# Side-chain replacements in a minibinder against a bacterial DNA methyltransferase-family domain

The target was a bacterial protein containing the DNA-binding domain of methylated-DNA-[protein]-cysteine S-methyltransferases, and the binder was a helical minibinder of 73 residues.

Target sequence: MRARGSTSSGTNSRWHRVYAAVRRIPRGRVATYGQVAELAGLAGMARQVGYALHALPEGSTVPWHRVVNARGFISMRRSAGGCDVEQRLRLEREGVTFNDAGRLSLEQFCWRPDGDHS

Starting binder sequence: PPSLEEMFDALYEEFRRLVRKYGVPVDENDKAAMDVAFIELLIIIDAEVGEPSMKQFARMVKILERELRRLAQ

Structure prediction before any mutation:
Amino acid sequence: MRARGSTSSGTNSRWHRVYAAVRRIPRGRVATYGQVAELAGLAGMARQVGYALHALPEGSTVPWHRVVNARGFISMRRSAGGCDVEQRLRLEREGVTFNDAGRLSLEQFCWRPDGDHS
Amino acid sequence: PPSLEEMFDALYEEFRRLVRKYGVPVDENDKAAMDVAFIELLIIIDAEVGEPSMKQFARMVKILERELRRLAQ
Repeated sequence: MRARGSTSSGTNSRWHRVYAAVRRIPRGRVATYGQVAELAGLAGMARQVGYALHALPEGSTVPWHRVVNARGFISMRRSAGGCDVEQRLRLEREGVTFNDAGRLSLEQFCWRPDGDHS
Repeated sequence: PPSLEEMFDALYEEFRRLVRKYGVPVDENDKAAMDVAFIELLIIIDAEVGEPSMKQFARMVKILERELRRLAQ
């Protein structure tokens, strides 16, 4: 009786919150998967962030390139011909720098939503 | 067909099994540490397979095993 449109899909609303959190990351800054999870109300569920970003379609406007791992490495390639080169180029155009190993400085570039002004 | 979330959860269970199998130095009861370790491995998997899918599942498990053996050394 209350079952019409009953789906087992809670995934869409969680992933929508992930995408909304990622859109908040300023140009030239990055956030880790764990930080995005906390912002999306999914504290302790960082791998849900990874899942959601992997599910983004080609040409998405969600700035997935600003999400990096906790060691400052990148890679969420979903474009045709995909490689980490595209993510790196987007970040470099935004002023993010990488060392010779392909790692960025989280100390320098990590977004701190509440701490940046202090 | 299984959803992407169902596929990733299946891969995560393989990850947990392999962590135990090889004695990888991560606390398997620390959910945050396990999630971070898995995400780092997903980045490698995504780079190598291009389009993770159930058709690539065995290959993705092999990549997990390779990387976890490396971490156990």

The site on the target lay largely on helices, including W15, Y33 and the stretch from A46 to A55, with loop residues such as N69, A70 and S75 alongside. Every structure and binding outcome described here was computed rather than measured. Each trial made one replacement in the parent sequence, meaning the best binder up to that point. The starting binder could not be placed on the target with confidence.

## Trial 1: F38H

F38H gave a worse predicted binder. The replacement exchanged a hydrophobic ring on the binder's second helix for a smaller, more polar one. Neither version had a reliable pose, so contacts could not explain the difference. F38 was retained.

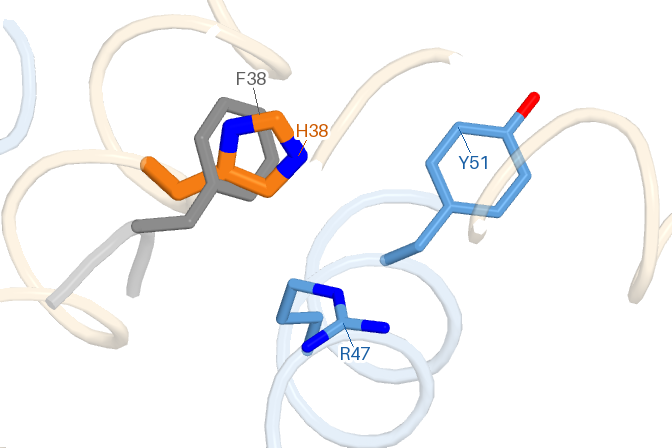
Binder replacement F38H, with the old side chain in gray, the new one in orange and target residues R47 and Y51 in blue. Here and below, any dashes link polar atoms that lie close in one sampled model; the text counts only contacts that most of the models share.

## Trial 2: K31L

With K31L in the binder, the predicted verdict on binding was steady. Leucine removed a positive charge from helix 2 and made no consistent contact with the target. The parent sequence kept K31.

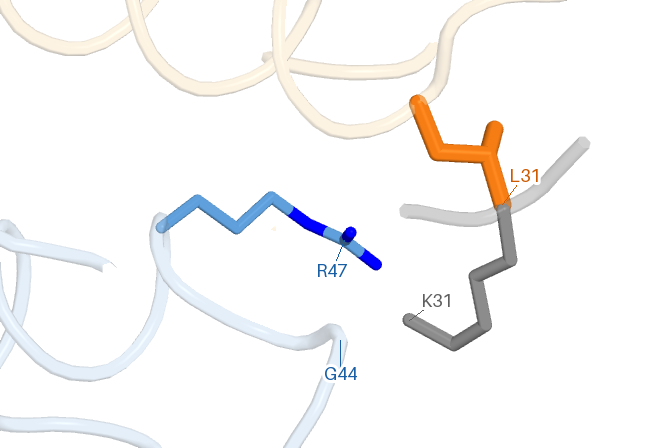
Binder replacement K31L with target residues G44 and R47.

## Trial 3: L42K

What L42K produced was weaker predicted binding. A hydrophobic side chain on helix 2 became a long, positively charged one. Burying a charge is generally costly, but with both poses uncertain, that explanation remained a guess. L42 stayed.

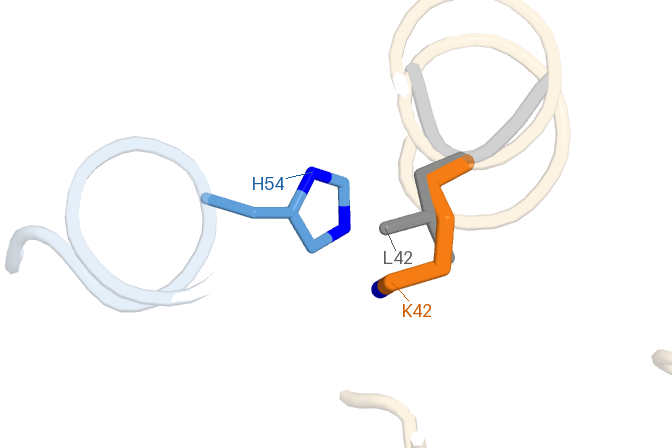
Binder replacement L42K with target residue H54, the old binder laid onto the new pose.

## Trial 4: F38L

Compared with the parent sequence, F38L was predicted to be worse. Again there was no dependable pose to inspect. Leucine kept the hydrophobic character and histidine had kept a ring, yet both fell short, suggesting that this helix 2 position favored a large, nonpolar ring. F38 was kept.

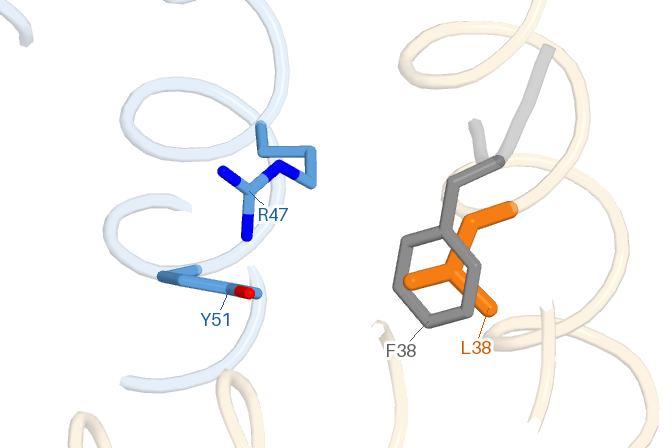
Binder replacement F38L with target residues R47 and Y51.

## Trial 5: I43H

I43H made a better predicted binder. Where the parent sequence had lacked a reliable placement, the variant settled with H43, on helix 2, grazing the target's Y33, I74 and S75. A polar ring may have suited these partly polar surroundings better than isoleucine, although such light contacts explained little. I43H was carried forward.

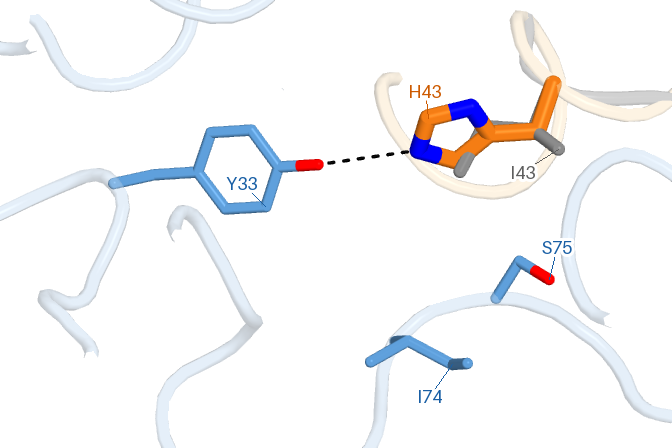
Binder replacement I43H with target residues Y33, I74 and S75, the old binder laid onto the new pose.

## Trial 6: D46M

For D46M, the computed verdict was greatly improved binding. Both the aspartate and the methionine at this helix 2 position rested against the target's H54. Elsewhere, binder L4 gained packing with target A55, and binder H43 with target M76. Contacts of binder F8 with target W15 and of binder I39 with target G50 were lost.

Methionine could probably cover the histidine ring with a flexible, nonpolar surface, without the cost of stripping water from a carboxylate. D46M joined I43H in the parent sequence.

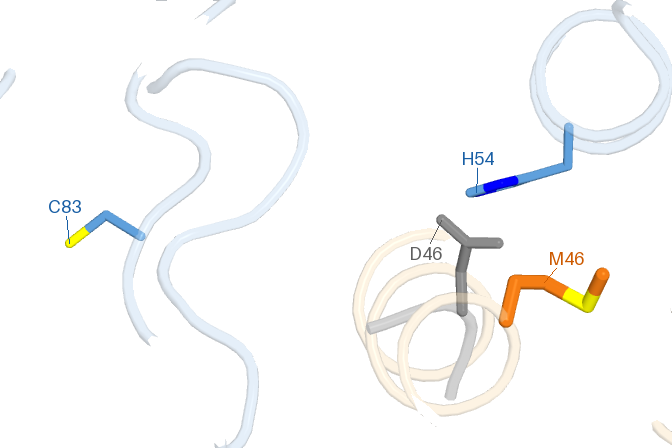
Binder replacement D46M with target residues H54 and C83.

## Trial 7: L4G

L4G produced far weaker predicted binding. L4, near the start of helix 1, had lain against the target's A55, and with glycine the complex could no longer be modelled confidently. Glycine removes the side chain and also tends to loosen helices, so either effect could have contributed. L4 was retained.

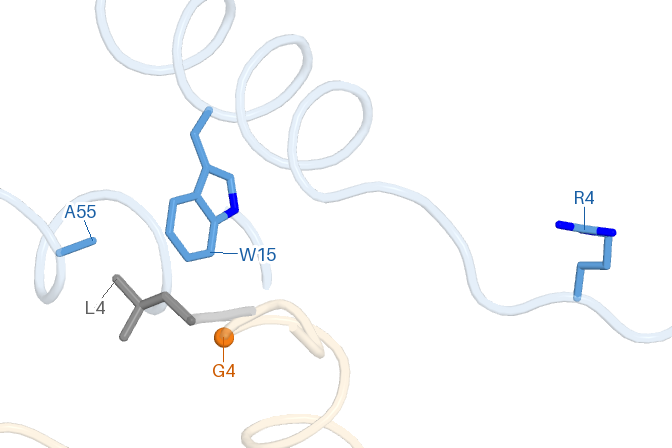
Binder replacement L4G with target residues R4, W15 and A55.

## Trial 8: L4Q

Set against the parent sequence, L4Q came out far worse in the prediction. Glutamine only brushed the target's W15 instead of packing against A55, and binder E5 lost its packing with target Y51. Since glutamine is comfortable in helices, the two replacements at position 4 together pointed to a need for leucine's hydrophobic surface. L4 again stayed.

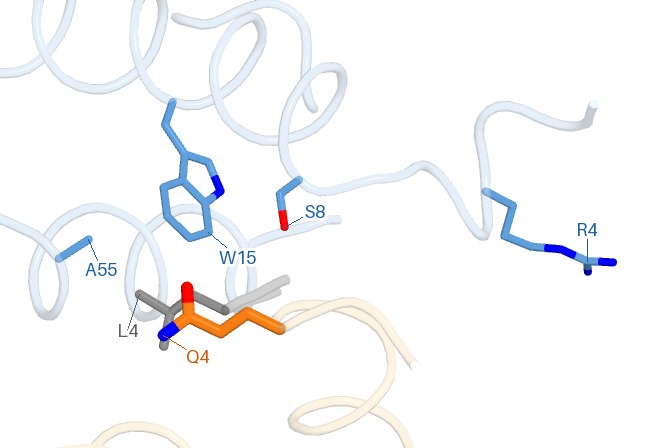
Binder replacement L4Q with target residues R4, S8, W15 and A55.

## Trial 9: I39R

I39R yielded a far worse predicted binder. I39, on helix 2, had nestled among the target's Y33, A46 and R47. With arginine, the binder took a different pose, in which R39 met target C83. The original space probably could not accommodate a long, charged side chain, especially beside the target's own R47. The replacement was dropped.

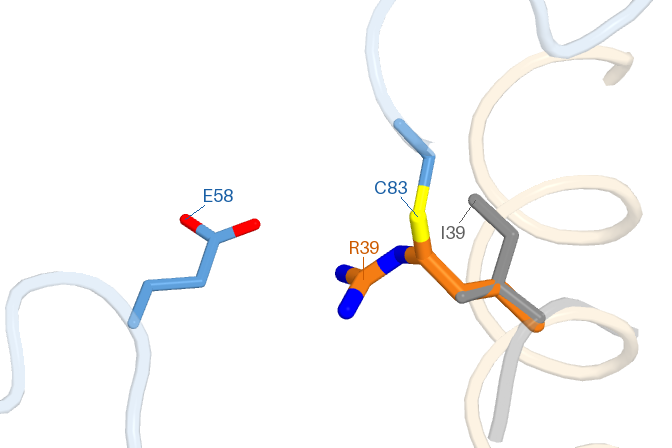
Binder replacement I39R with target residues E58 and C83, the old binder laid onto the new pose.

## Trial 10: I39Y

The verdict on I39Y was that predicted binding worsened greatly. Isoleucine's packing against target Y33, A46 and R47 gave way to a complex with no reliable pose. Tyrosine and arginine are both larger and more polar than isoleucine, so the likely requirement was a compact, hydrophobic side chain. I39 was kept.

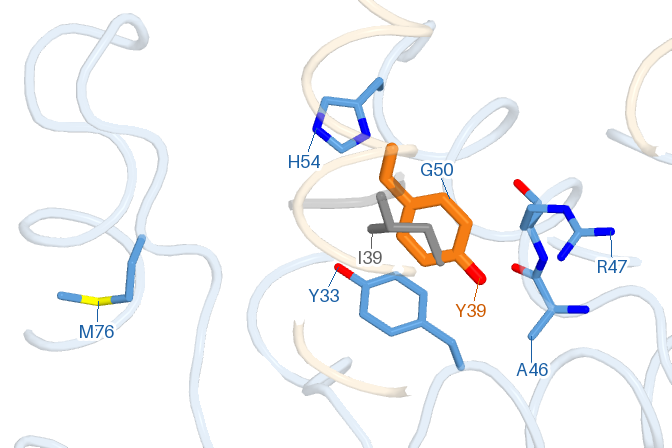
Binder replacement I39Y with target residues Y33, A46, R47, G50, H54 and M76.

## Trial 11: D9W

What D9W brought was much weaker modelled binding. D9, on helix 1, had formed a salt bridge with target R47 and a hydrogen bond with target Y51. Tryptophan packed against both residues but made neither polar interaction. Binder F8 gained contact with target W15, while binder E5 lost its packing against target Y51. Added bulk apparently could not substitute for a well-placed negative charge, and D9 remained.

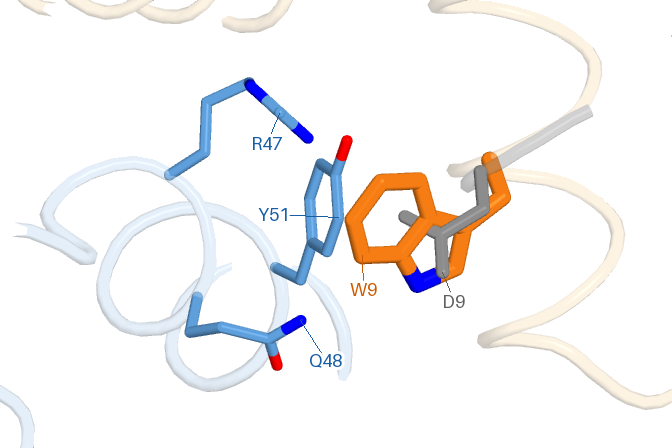
Binder replacement D9W with target residues R47, Q48 and Y51.

## Trial 12: E40I

Relative to the parent sequence, E40I was computed to be worse. The glutamate on helix 2 had hydrogen-bonded to N69 in a target loop, whereas isoleucine only skimmed target N69 and S75. Losing that bond with little packing in return plausibly caused the decline. E40 was retained.

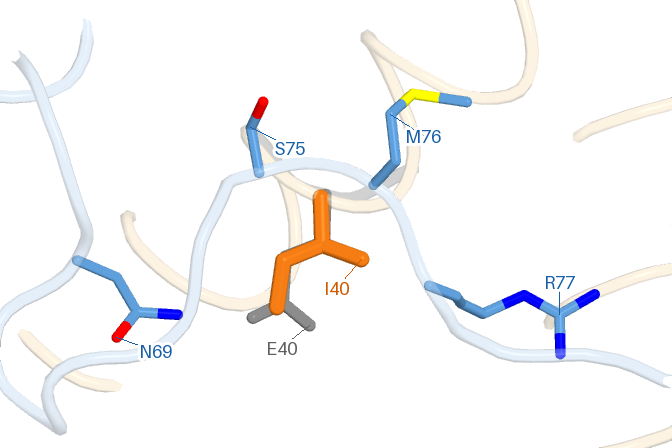
Binder replacement E40I with target residues N69, S75, M76 and R77.

## Trial 13: F8L

F8L gave a binder expected to be worse. F8, on helix 1, had packed against both Y51 and H54 of the target. Leucine kept the packing and the backbone hydrogen bond with Y51 but did not reach H54. Binder L42 also lost contact with target Y51, although binder I44 gained one with target M76. The phenyl ring seemed better able to span the two target rings, and F8 stayed.

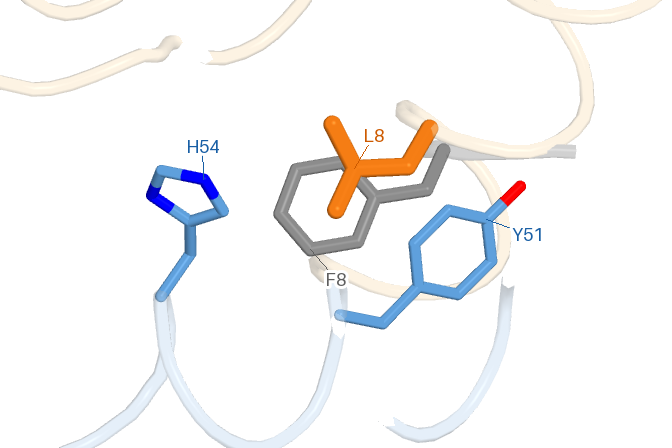
Binder replacement F8L with target residues Y51 and H54.

## Trial 14: V36E

With V36E in the binder, predicted binding improved. The valine on helix 2 had made no lasting contact with the target. Glutamate lay against target N69 and hydrogen-bonded to the backbone of A70, while the neighboring binder residue D35 gained hydrogen bonds to the backbone of target A46 and R47.

The longer, polar side chain reached a loop that valine had not, and may thereby have seated this part of the helix more firmly. The parent sequence now carried V36E/I43H/D46M.

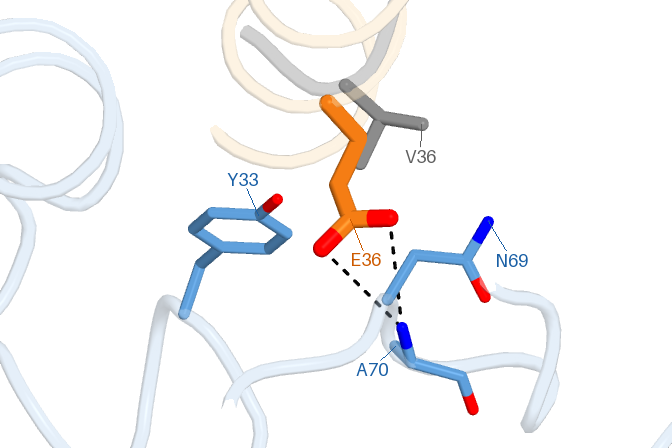
Binder replacement V36E with target residues Y33, N69 and A70.

## Trial 15: L42D

L42D led to far weaker predicted binding. In this parent sequence, L42 sat against the target's Y51 and H54. Aspartate traded that packing for a hydrogen bond to H54, and packing was also lost between binder L4 and target A55 and between binder D9 and target Y51. Taken with L42K, this suggested that the position needed a nonpolar side chain and tolerated neither charge. L42 was kept.

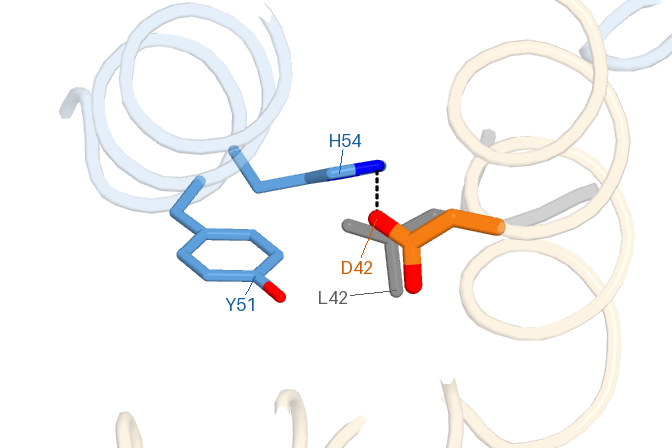
Binder replacement L42D with target residues Y51 and H54.

## Trial 16: E51G

E51G and the parent sequence were about equivalent in predicted binding. Position 51 lay in a binder loop, where neither residue consistently touched the target. Elsewhere, binder F8 exchanged contact with target H54 for W15, binder D9 lost packing with target Y51, and binder D35 lost its hydrogen bond to the backbone of target R47. These shifts apparently mattered little overall, and the replacement was not carried forward.

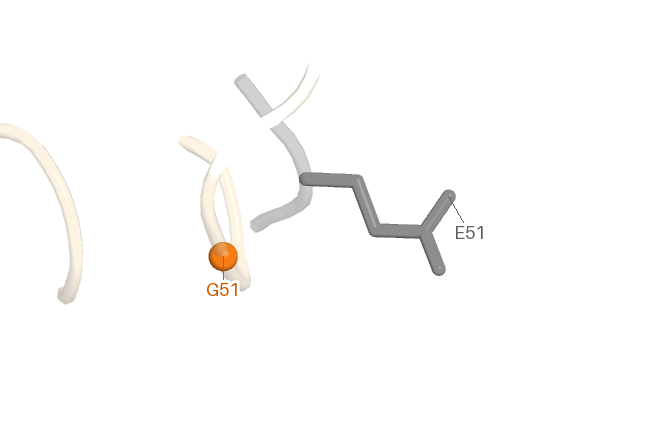
Binder replacement E51G, with no target residue close enough to be drawn.

## Trial 17: Y12T

Y12T made a far worse predicted binder. Y12, on helix 1, had rested against target R47, whereas the short threonine found no stable partner. Three other packing contacts along that helix disappeared: binder L4, E5 and F8 with target A55, Y51 and H54, respectively. Aromatic rings pair well with arginine, and this pairing may have helped hold the whole helix in place. Y12 was retained.

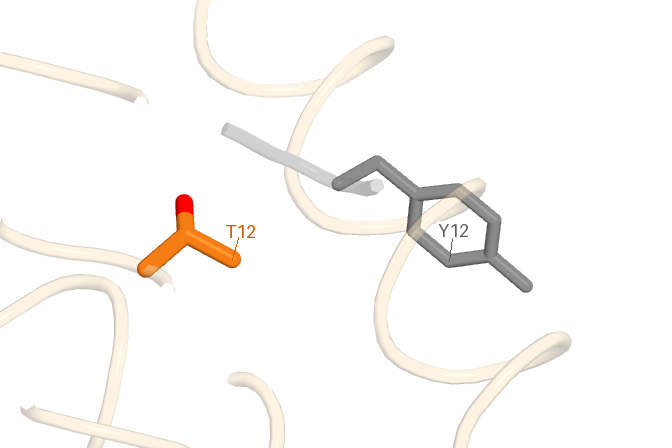
Binder replacement Y12T, with the old binder laid onto the new pose and no target residue near enough to be drawn.

## The best design and what the target favored

The best design was V36E/I43H/D46M. It was predicted to bind far better than the starting binder, and its interface was modelled with confidence.

Final binder sequence: PPSLEEMFDALYEEFRRLVRKYGVPVDENDKAAMDEAFIELLHIIMAEVGEPSMKQFARMVKILERELRRLAQ

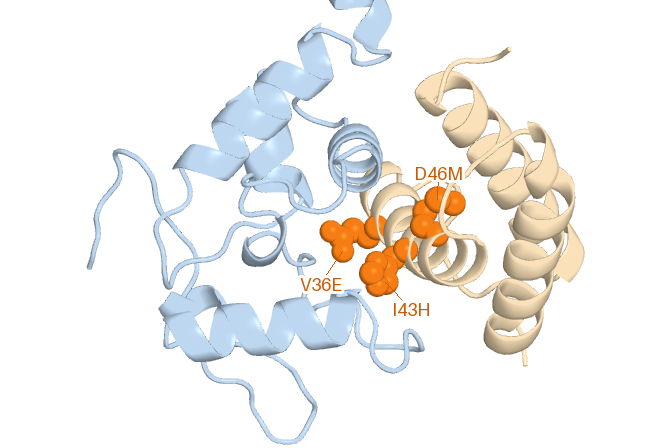
The whole final complex, with the target in pale blue, the binder in pale orange and the side chains that differ from the start as orange spheres.

The predictions favored a nonpolar cover over the target's Y51 and H54, supplied by an aromatic ring at binder position 8, leucine at 42 and methionine at 46. Binder F38 lay against target R47 and Y51 in the final model, which may explain the preference for its large ring. The binder also did best with hydrophobic L4 against target A55 and compact I39 among target Y33, A46, R47 and G50.

Around that core, the models favored specific partners for polar groups. Target R47 took salt bridges from binder D9 and D35 and packing from binder Y12. Binder E5 made polar contacts with target N12, R14 and Q48, although neither E5 nor D35 was tested by replacement. Toward the target's N69, A70 and S75, polar binder residues were preferred: glutamate at 36 and 40, and histidine at 43.

The predictions argued against charge at binder position 42, aspartate at 46, large polar side chains at 39, glycine or glutamine at 4, smaller side chains at 8, 12 and 38, and trading the charge of D9 for bulk. Binder positions 31 and 51 each tolerated the one replacement tried there.